Q: What is the starting design, and how does it sit?

A: It is a nanobody against a C1q domain-containing protein from Mytilus. The structures and binding effects here all come from computation, not experiment.

Target: MYFVVIFLVSLGGIYSEECNSPSIIQQMKTEVDFLSKRLTALQGKLSSCEAEPSTSAYTAFTATLSSNDVTLSKGEIVKYSRVLTNIGNCYDSATGVFTVKTSGIYSVSVSMMTPPDMSSHLILTKNGQNLVWLYTGGPYHMASQTVHVALKGGDKLSVQQNSGTQLHAYYNLFTAALIKPGTFKNN

Starting nanobody: EVQLQASGGGLVQAGGSLRLSCAASGSNGTILERAWYRQSPGKERELVARSGDGWTIYADSVKGRFTISNDAAKNTVDLQMNSLKPEDTAVYYCNAFVMTIVNDEPDADFVWGQGTQVTVSS

The two are predicted to dock like this:
């Protein structure tokens, strides 16, 4: 990047400012100035990419079930009580609800496992609207769903029991992360 | 809606055999699971056998004696009960976990059939 500056300084010495200085030297100086300004702008963009993001731009949570199987009635929100990560404090383990603070594109995943003899049909919801469904009924079988969705401040995500009985201890997860801040629309 | 009709109950001597059949009919949903439950007088309903795609579960009290099977041609789930004991006396219910499409979304719930009486005499 600076080799152009070094080159033009070297060429400035070669061409010297004697009486025969051609318009080529002025043309080269103009080009160096343009490239210098462009280099500075690109270095500024690179520095902003390397800057630490603000704490408000980081949102991520991961929570799982804990040591006991969970029995759920229809419409009950699954409360993932074993919180591994809650950056931005958007997940409330007492309610099982993730509340969006920073608008943007989020990656949201749910995994489930049912104990032997039990089934569950779960719904990932946004503000009570159904996004995706999960089901398993086999002994210790697992299912998972991942979505990428635009969310806005105040949106609430939760996992609800639609039908069935239990989820198995530990092997059930609810997680979300902000991929990109901004205002976006879903289809 | 899916409707279930259980049949094949009756009176049998201890050590005998019976075959229960559960026919599914009505509006089509996807049957994710099929099961047999039983309820003896004064007791809670208990699982006998349950199956889905690639898996089957039996209650410990019936393992080795009962076999659950599907007949896709008749759209039935059968329970073959061998070496019957007086303790097997109960009303037997078939059950399915059925997914349907409601307003372009999946919904799933259990559907129960009417019971069929099985009586095992000593």
């Amino acid at each position: 990047m600076y080799f152009v500056v070094i080159f033009l300084v070297s060429l400035g010495g070669i061409y010297s400012e004697e009486c025969n200085s051609p318009s080529i030297i002025q043309q080269m100086k103009t080009e160096v100035d343009f490239l210098s300004k462009r280099l500075t702008a690109l270095q500024g963009k690179l520095s902003s990419c390397e800057a630490e993001p603000s704490t408000s731009a980081y949102t991520a949570f991961t929570a799982t079930l804990s040591s006991n199987d969970v029995t759920l009635s229809k419409g009950e929100i699954v409360k993932y009580s074993r919180v591994l990560t809650n950056i931005g404090n958007c997940y409330d383990s007492a309610t099982g609800v993730f509340t969006v603070k920073t608008s943007g594109i989020y990656s949201v995943s749910v995994s489930m496992m049912t104990p032997p003899d039990m089934s569950s049909h779960l719904i990932l919801t946004k503000n009570g609207q159904n996004l995706v469904w999960l089901y398993t009924g086999g002994p210790y079988h697992m299912a998972s769903q991942t979505v990428h969705v635009a969310l806005k401040g105040g949106d609430k995500l939760s996992v609800q029991q639609n039908s069935g009985t239990q989820l198995h201890a530990y092997y059930n997860l609810f997680t979300a992360a902000l991929i990109k801040p901004g205002t976006f629309k879903n289809n | 809606e899916v409707q279930l009709q259980a049949s094949g109950g009756g009176l049998v001597q201890a050590g005998g055999s019976l075959r229960l059949s559960c026919a599914a009919s009505g509006s089509n949903g996807t049957i994710l699971e099929r099961a047999w439950y039983r309820q003896s007088p004064g007791k809670e309903r208990e699982l006998v056998a349950r199956s889905g795609d690639g898996w089957t579960i039996y209650a410990d009290s019936v393992k080795g004696r009962f076999t659950i099977s599907n007949d896709a041609a008749k759209n039935t789930v059968d329970l073959q009960m061998n070496s019957l004991k007086p303790e097997d006396t109960a009303v037997y219910y078939c059950n399915a976990f059925v997914m349907t499409i409601v307003n372009d979304e999946p919904d799933a719930d259990f559907v129960w059939g009417q019971g069929t009486q099985v009586t095992v005499s000593s």

Numbering runs sequentially along each chain. The nanobody's CDR1 meets target Tyr135, its CDR2 covers the target loops around Asp117 and Pro139, and its CDR3 reaches across target His121, Trp133 and Ser163. Each step edits the parent sequence, the best design so far.

Q: The first step is F97L+P106W, in CDR3. Phe97 rests against target His121, Tyr135 and Ser163, and Pro106 against target Trp133. What happens?

A: The modelled interface deteriorates sharply, with no reliable placement of the nanobody. Losing an aromatic ring or adding bulk at 106 could be responsible.

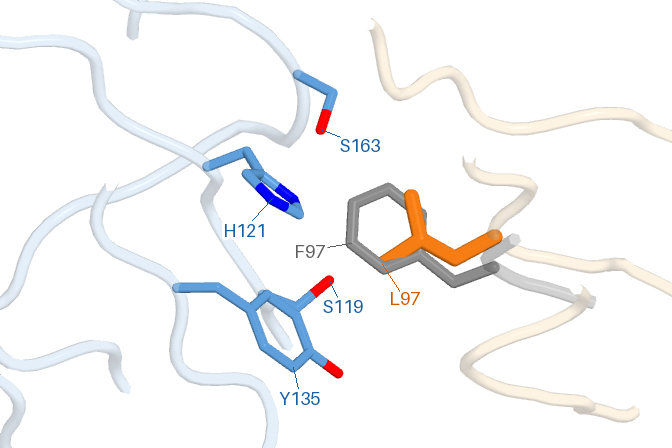
F97L near target His121, Tyr135 and Ser163, with the old side chain gray, the new one orange and target residues blue. Dashes in these pictures mark polar contacts in a single prediction; the description keeps to bonds found in a majority of the models.

Q: And L32I+R50N? Leu32, in CDR1, touches target Tyr135. Arg50, in CDR2, lies against target Asp117 and Met118 and hydrogen-bonds to Ser119 and the Met118 and Gly137 backbones.

A: Computed binding goes down. Ile32 still meets the tyrosine, but Asn50 holds no lasting contact, probably being too short to reach.

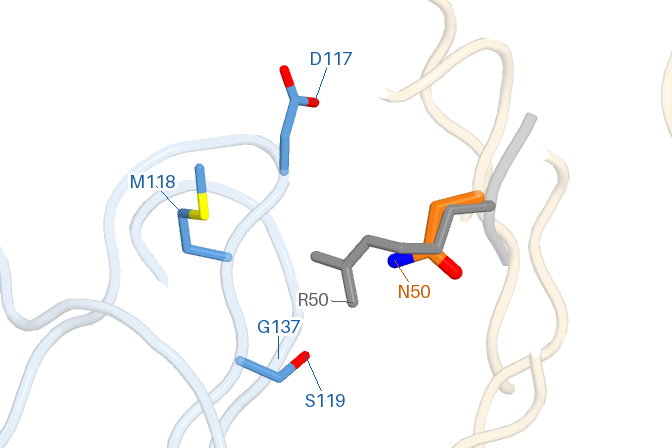
R50N near target Asp117, Met118, Ser119 and Gly137.

Q: E33Y+R50K changes that arginine along with CDR1's Glu33, which hydrogen-bonds to target Ser119 and Tyr135. How does it fare?

A: It is predicted to bind worse. Tyr33 keeps the serine bond and touches target Gly137 but loses Tyr135. Lys50 retains only the backbone bonds. Either loss may matter.

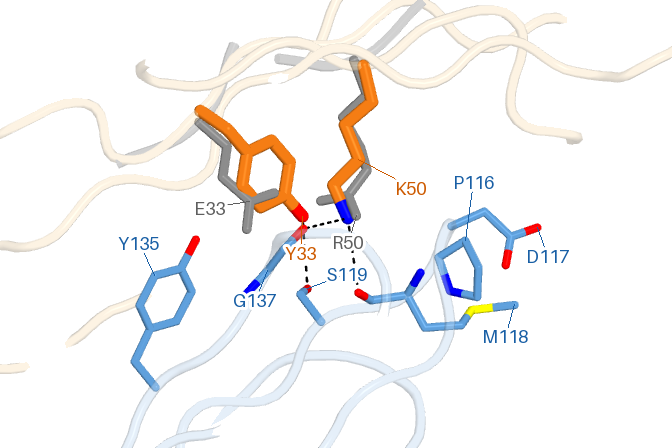
E33Y+R50K near target Met118, Ser119, Tyr135 and Gly137.

Q: What about F97M+A108M? Beside Phe97's contacts, CDR3's Ala108 touches target His121 and bonds through its backbone to Ser163.

A: Computed binding is essentially unchanged. Met97 only grazes the target, while Met108 keeps alanine's contacts and adds target Tyr135, perhaps compensating. The parent sequence stays.

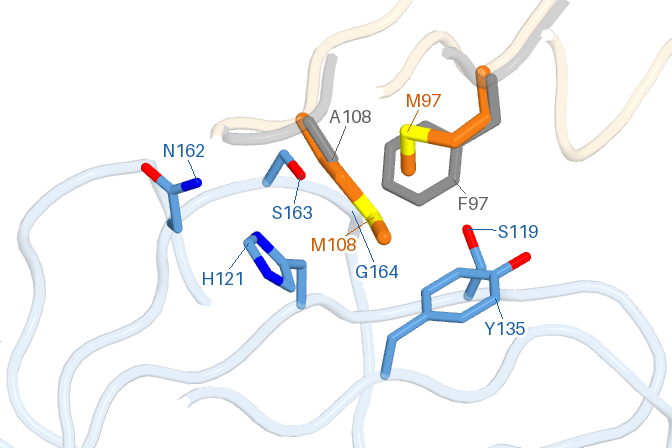
F97M+A108M near target His121, Tyr135 and Ser163.

Q: R50L+F110Y alters the hydrogen-bonding arginine and Phe110, a CDR3 residue lying on target Gly164. The result?

A: The modelled interface deteriorates greatly. Tyr110 keeps its contact, but Leu50 merely brushes target Asp117. Leucine's side chain cannot donate hydrogen bonds, which is the likely problem.

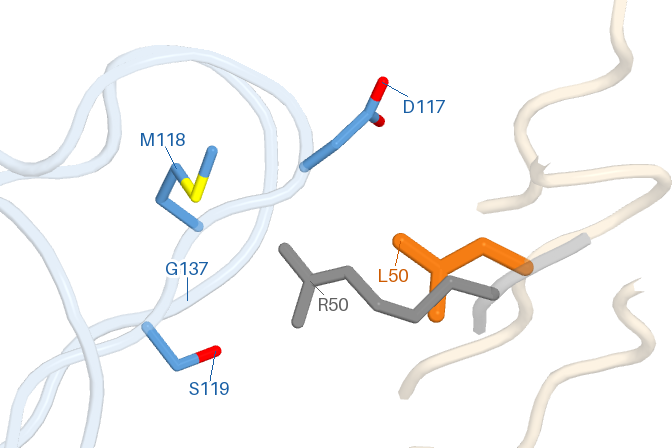
R50L near target Asp117, Met118, Ser119 and Gly137.

Q: Next is E105R+P106E. CDR3's Glu105 hydrogen-bonds to target Asn130 and, like Pro106, leans on Trp133.

A: This is predicted to bind far worse. Glu106 gains hydrogen bonds to target His121 and Trp133, but Arg105 hardly engages. The lost Asn130 bond or proline's lost rigidity may outweigh the gains.

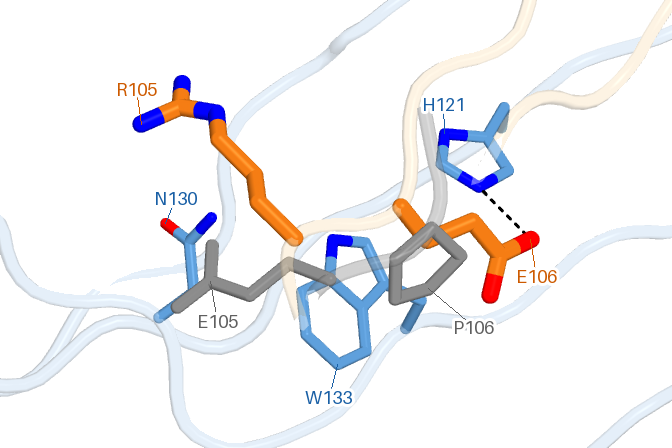
E105R+P106E near target His121, Asn130 and Trp133.

Q: And P106N+D109Q, replacing the proline on target Trp133 and CDR3's Asp109, which skims target Ser163?

A: Computed binding goes down. Asn106 bonds to target His121 and, through its backbone, Trp133, while Gln109 stays peripheral. The contacts don't explain the decline; proline may help shape the loop.

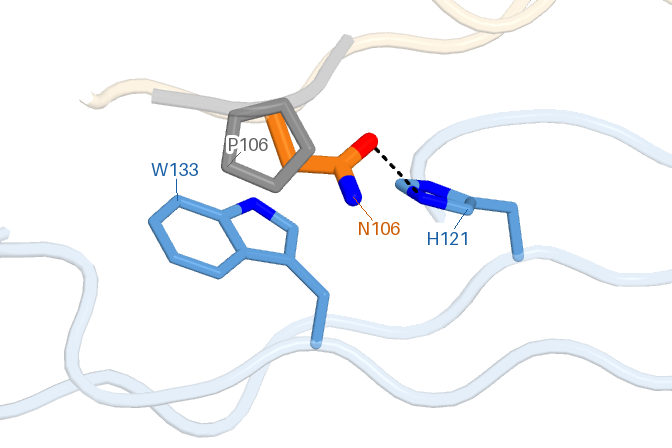
P106N near target His121 and Trp133.

Q: L32I+D109S changes the leucine on target Tyr135 and that same aspartate. What follows?

A: The modelled interface is about as good as before, and neither edit is kept. Both new residues make the old contacts. This suggests R50N caused the decline when paired with L32I.

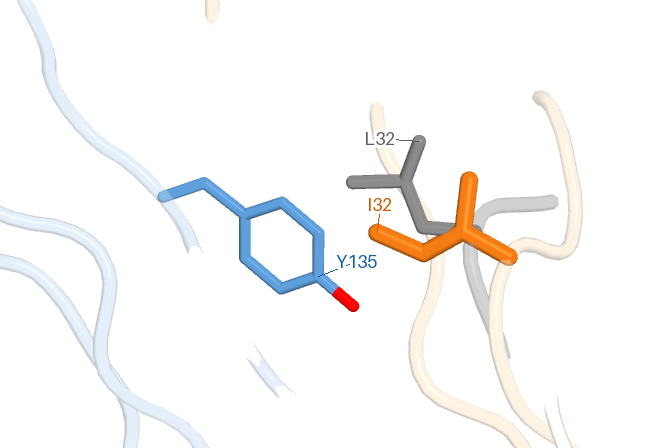
L32I near target Tyr135.

Q: What of W55A+D107P? CDR2's Trp55 covers target Gly137, Gly138, Pro139 and His141, and CDR3's Asp107 hydrogen-bonds to target Asn162.

A: Computed binding goes down steeply, and no dependable complex emerges. Alanine cannot cover that surface and proline cannot make that side-chain bond, so either could be responsible.

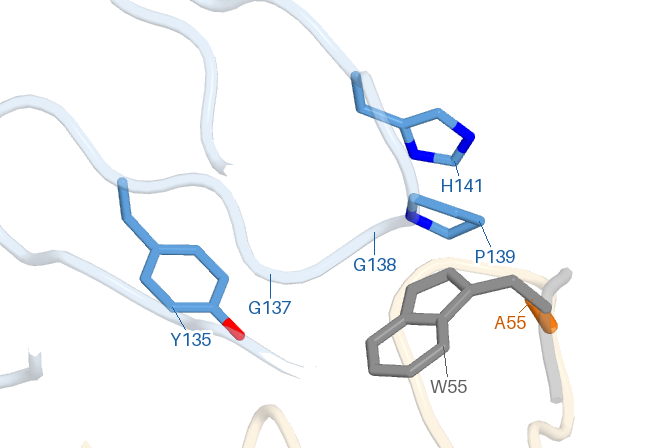
W55A near target Gly137, Gly138, Pro139 and His141.

Q: Then I57V+A108F? CDR2's Ile57 touches target Asp117 and Pro139, and Ala108 sits against target His121.

A: The pair is predicted to bind much worse, with its position uncertain. Valine may reach too little, or a rigid ring at 108 may not fit where flexible methionine did.

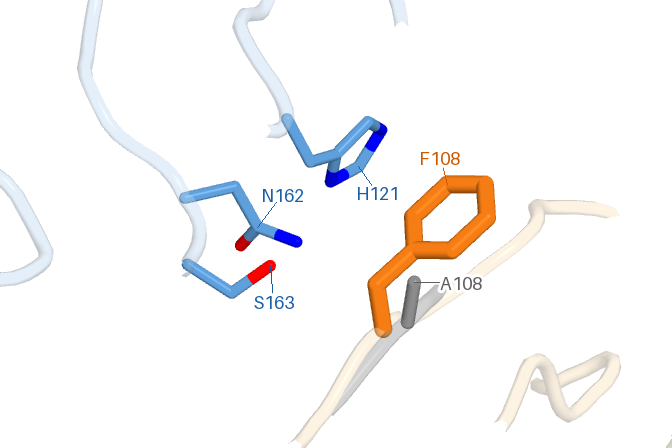
A108F near target His121, Asn162 and Ser163.

Q: R50K+F97Y changes the arginine between the target's loops and the ring against target His121, Tyr135 and Ser163. How does it do?

A: The modelled interface improves, and this becomes the parent sequence. Lys50 bonds to target Ser119 and the Gly137 backbone. Tyr97 lies against target Ser119 and Tyr135 and hydrogen-bonds to Ser163 and the His121 backbone. Keeping both a long cationic donor and a ring plausibly suits the site, though neither edit can be credited alone.

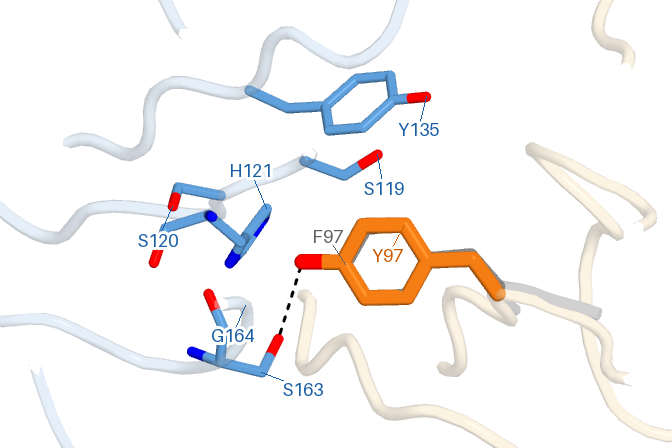
F97Y near target Ser119, His121, Tyr135 and Ser163.

Q: Now I57Y+Y97F. Ile57 at this point touches only target Pro139, and Tyr97 makes those hydrogen bonds.

A: Computed binding goes up, giving a new parent sequence that carries R50K+I57Y. Tyr57 spans target Pro116, Asp117 and Pro139, and Lys50 gains a bond to the Pro116 backbone. Phe97 contacts target Ser119, His121, Tyr135 and Ser163. Broader loop coverage may explain the gain, and the hydroxyl at 97 appears dispensable.

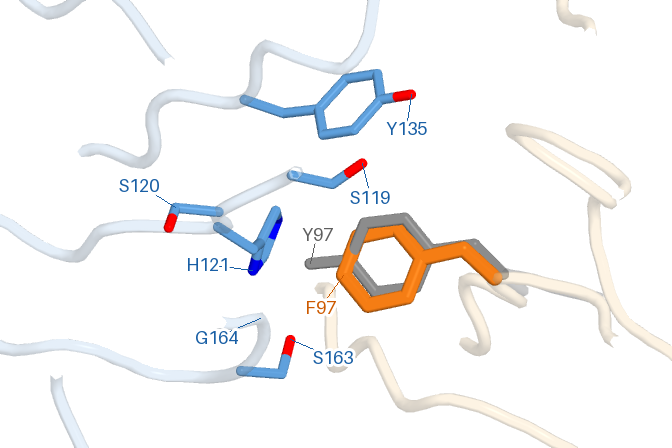
Y97F near target Ser119, His121, Tyr135 and Ser163.

Q: What does Y57F+F97T do to those two rings, one on target Pro116, Asp117 and Pro139, the other beside Tyr135?

A: The modelled interface deteriorates severely, leaving no trustworthy arrangement. Threonine probably fills too little space, although the missing hydroxyl at 57 could contribute.

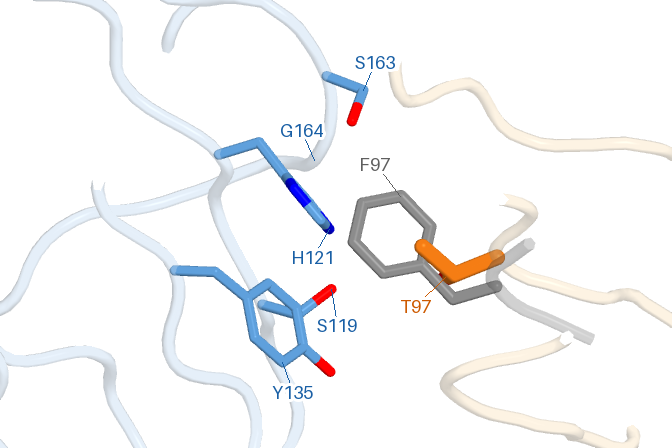
F97T near target Ser119, His121, Tyr135 and Ser163.

Q: And L32S+W55L, changing the leucine on target Tyr135 and the tryptophan over the target's Gly137 to His141 loop?

A: It is predicted to bind far worse. Ser32 adds a hydrogen bond to the tyrosine, but Leu55 touches only target Pro139, and Lys50 loses two backbone bonds. Tryptophan's broad face may steady this whole region.

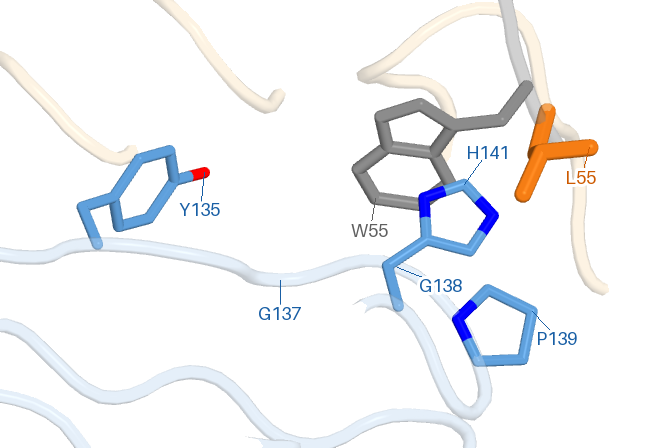
W55L near target Gly137, Gly138, Pro139 and His141.

Q: F97S+E105T replaces the ring beside target Tyr135 and the glutamate on target Asn130 and Trp133. What happens?

A: Computed binding goes down heavily, and the nanobody has no well-defined placement. Both side chains become shorter, so lost reach at either site could explain it.

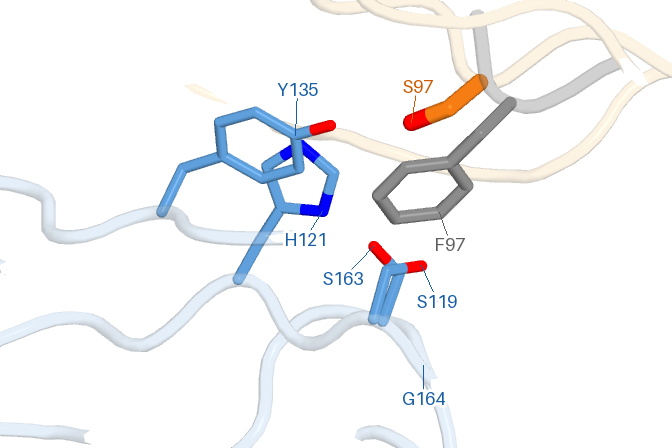
F97S near target Ser119, His121, Tyr135 and Ser163.

Q: How about E33D+P106L? Glu33 bonds to target Ser119 and Tyr135, and Pro106 rests on target Trp133.

A: The modelled interface deteriorates markedly. Asp33 keeps both bonds and Leu106 still meets the tryptophan, though Lys50 loses its bond to target Pro116. The contacts hardly account for so large a drop; altered loop shape might.

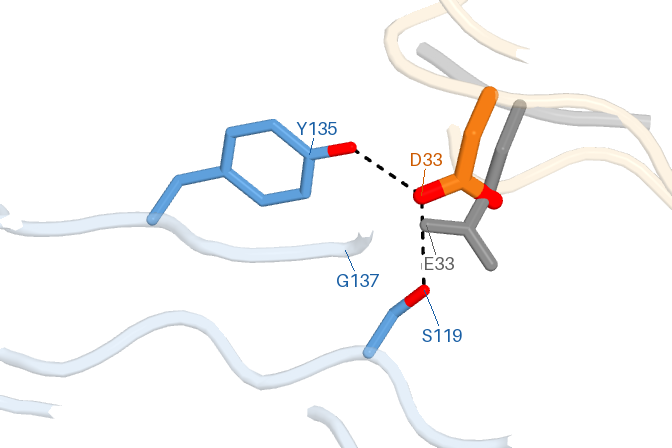
E33D near target Ser119, Tyr135 and Gly137.

Q: And T56I+D109E? CDR2's Thr56 just brushes target Pro139, as Asp109 does target Ser163.

A: Computed binding holds roughly level, so the parent sequence stays. Both replacements remain at the fringe, where side-chain identity probably matters little.

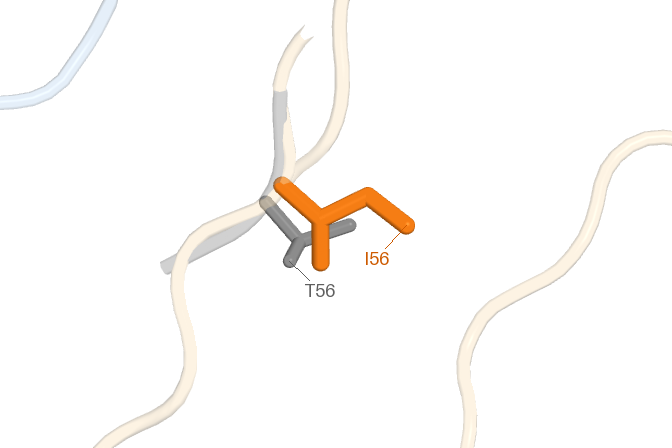
T56I, with no target residue close enough to be drawn.

Q: Which design is best overall?

A: The one carrying R50K+I57Y, which is predicted to bind better than the start and has a confidently modelled interface.

Its sequence: EVQLQASGGGLVQAGGSLRLSCAASGSNGTILERAWYRQSPGKERELVAKSGDGWTYYADSVKGRFTISNDAAKNTVDLQMNSLKPEDTAVYYCNAFVMTIVNDEPDADFVWGQGTQVTVSS

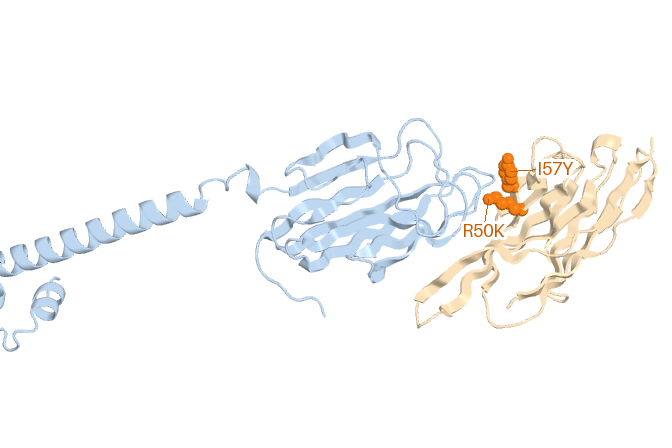
The whole final complex, with the target pale blue, the nanobody pale orange and side chains differing from the start as orange spheres.

Q: What does this target want from a binder?

A: The predictions favor a long, positive hydrogen-bond donor at nanobody position 50, reaching the target's Pro116, Met118 and Gly137 backbones. They also favor aromatic coverage: Trp55 over the target's Gly137 to His141 loop, Tyr57 across target Pro116 and Pro139, and phenylalanine or tyrosine at 97 beside target Tyr135.

Around these, the best design keeps Glu33 bonded to target Ser119 and Tyr135, Glu105 to target Asn130, and Asp107 to target Asn162, with a salt bridge to target Lys74. Pro106 stays on target Trp133, and every step replacing it lowers computed binding, even with extra hydrogen bonds. Positions 56 and 109 look tolerant.

Since the edits come in pairs, individual effects remain inferences. Still, the predictions argue against short or nonpolar residues at 50, small ones at 55 or 97, and possibly a rigid ring at 108.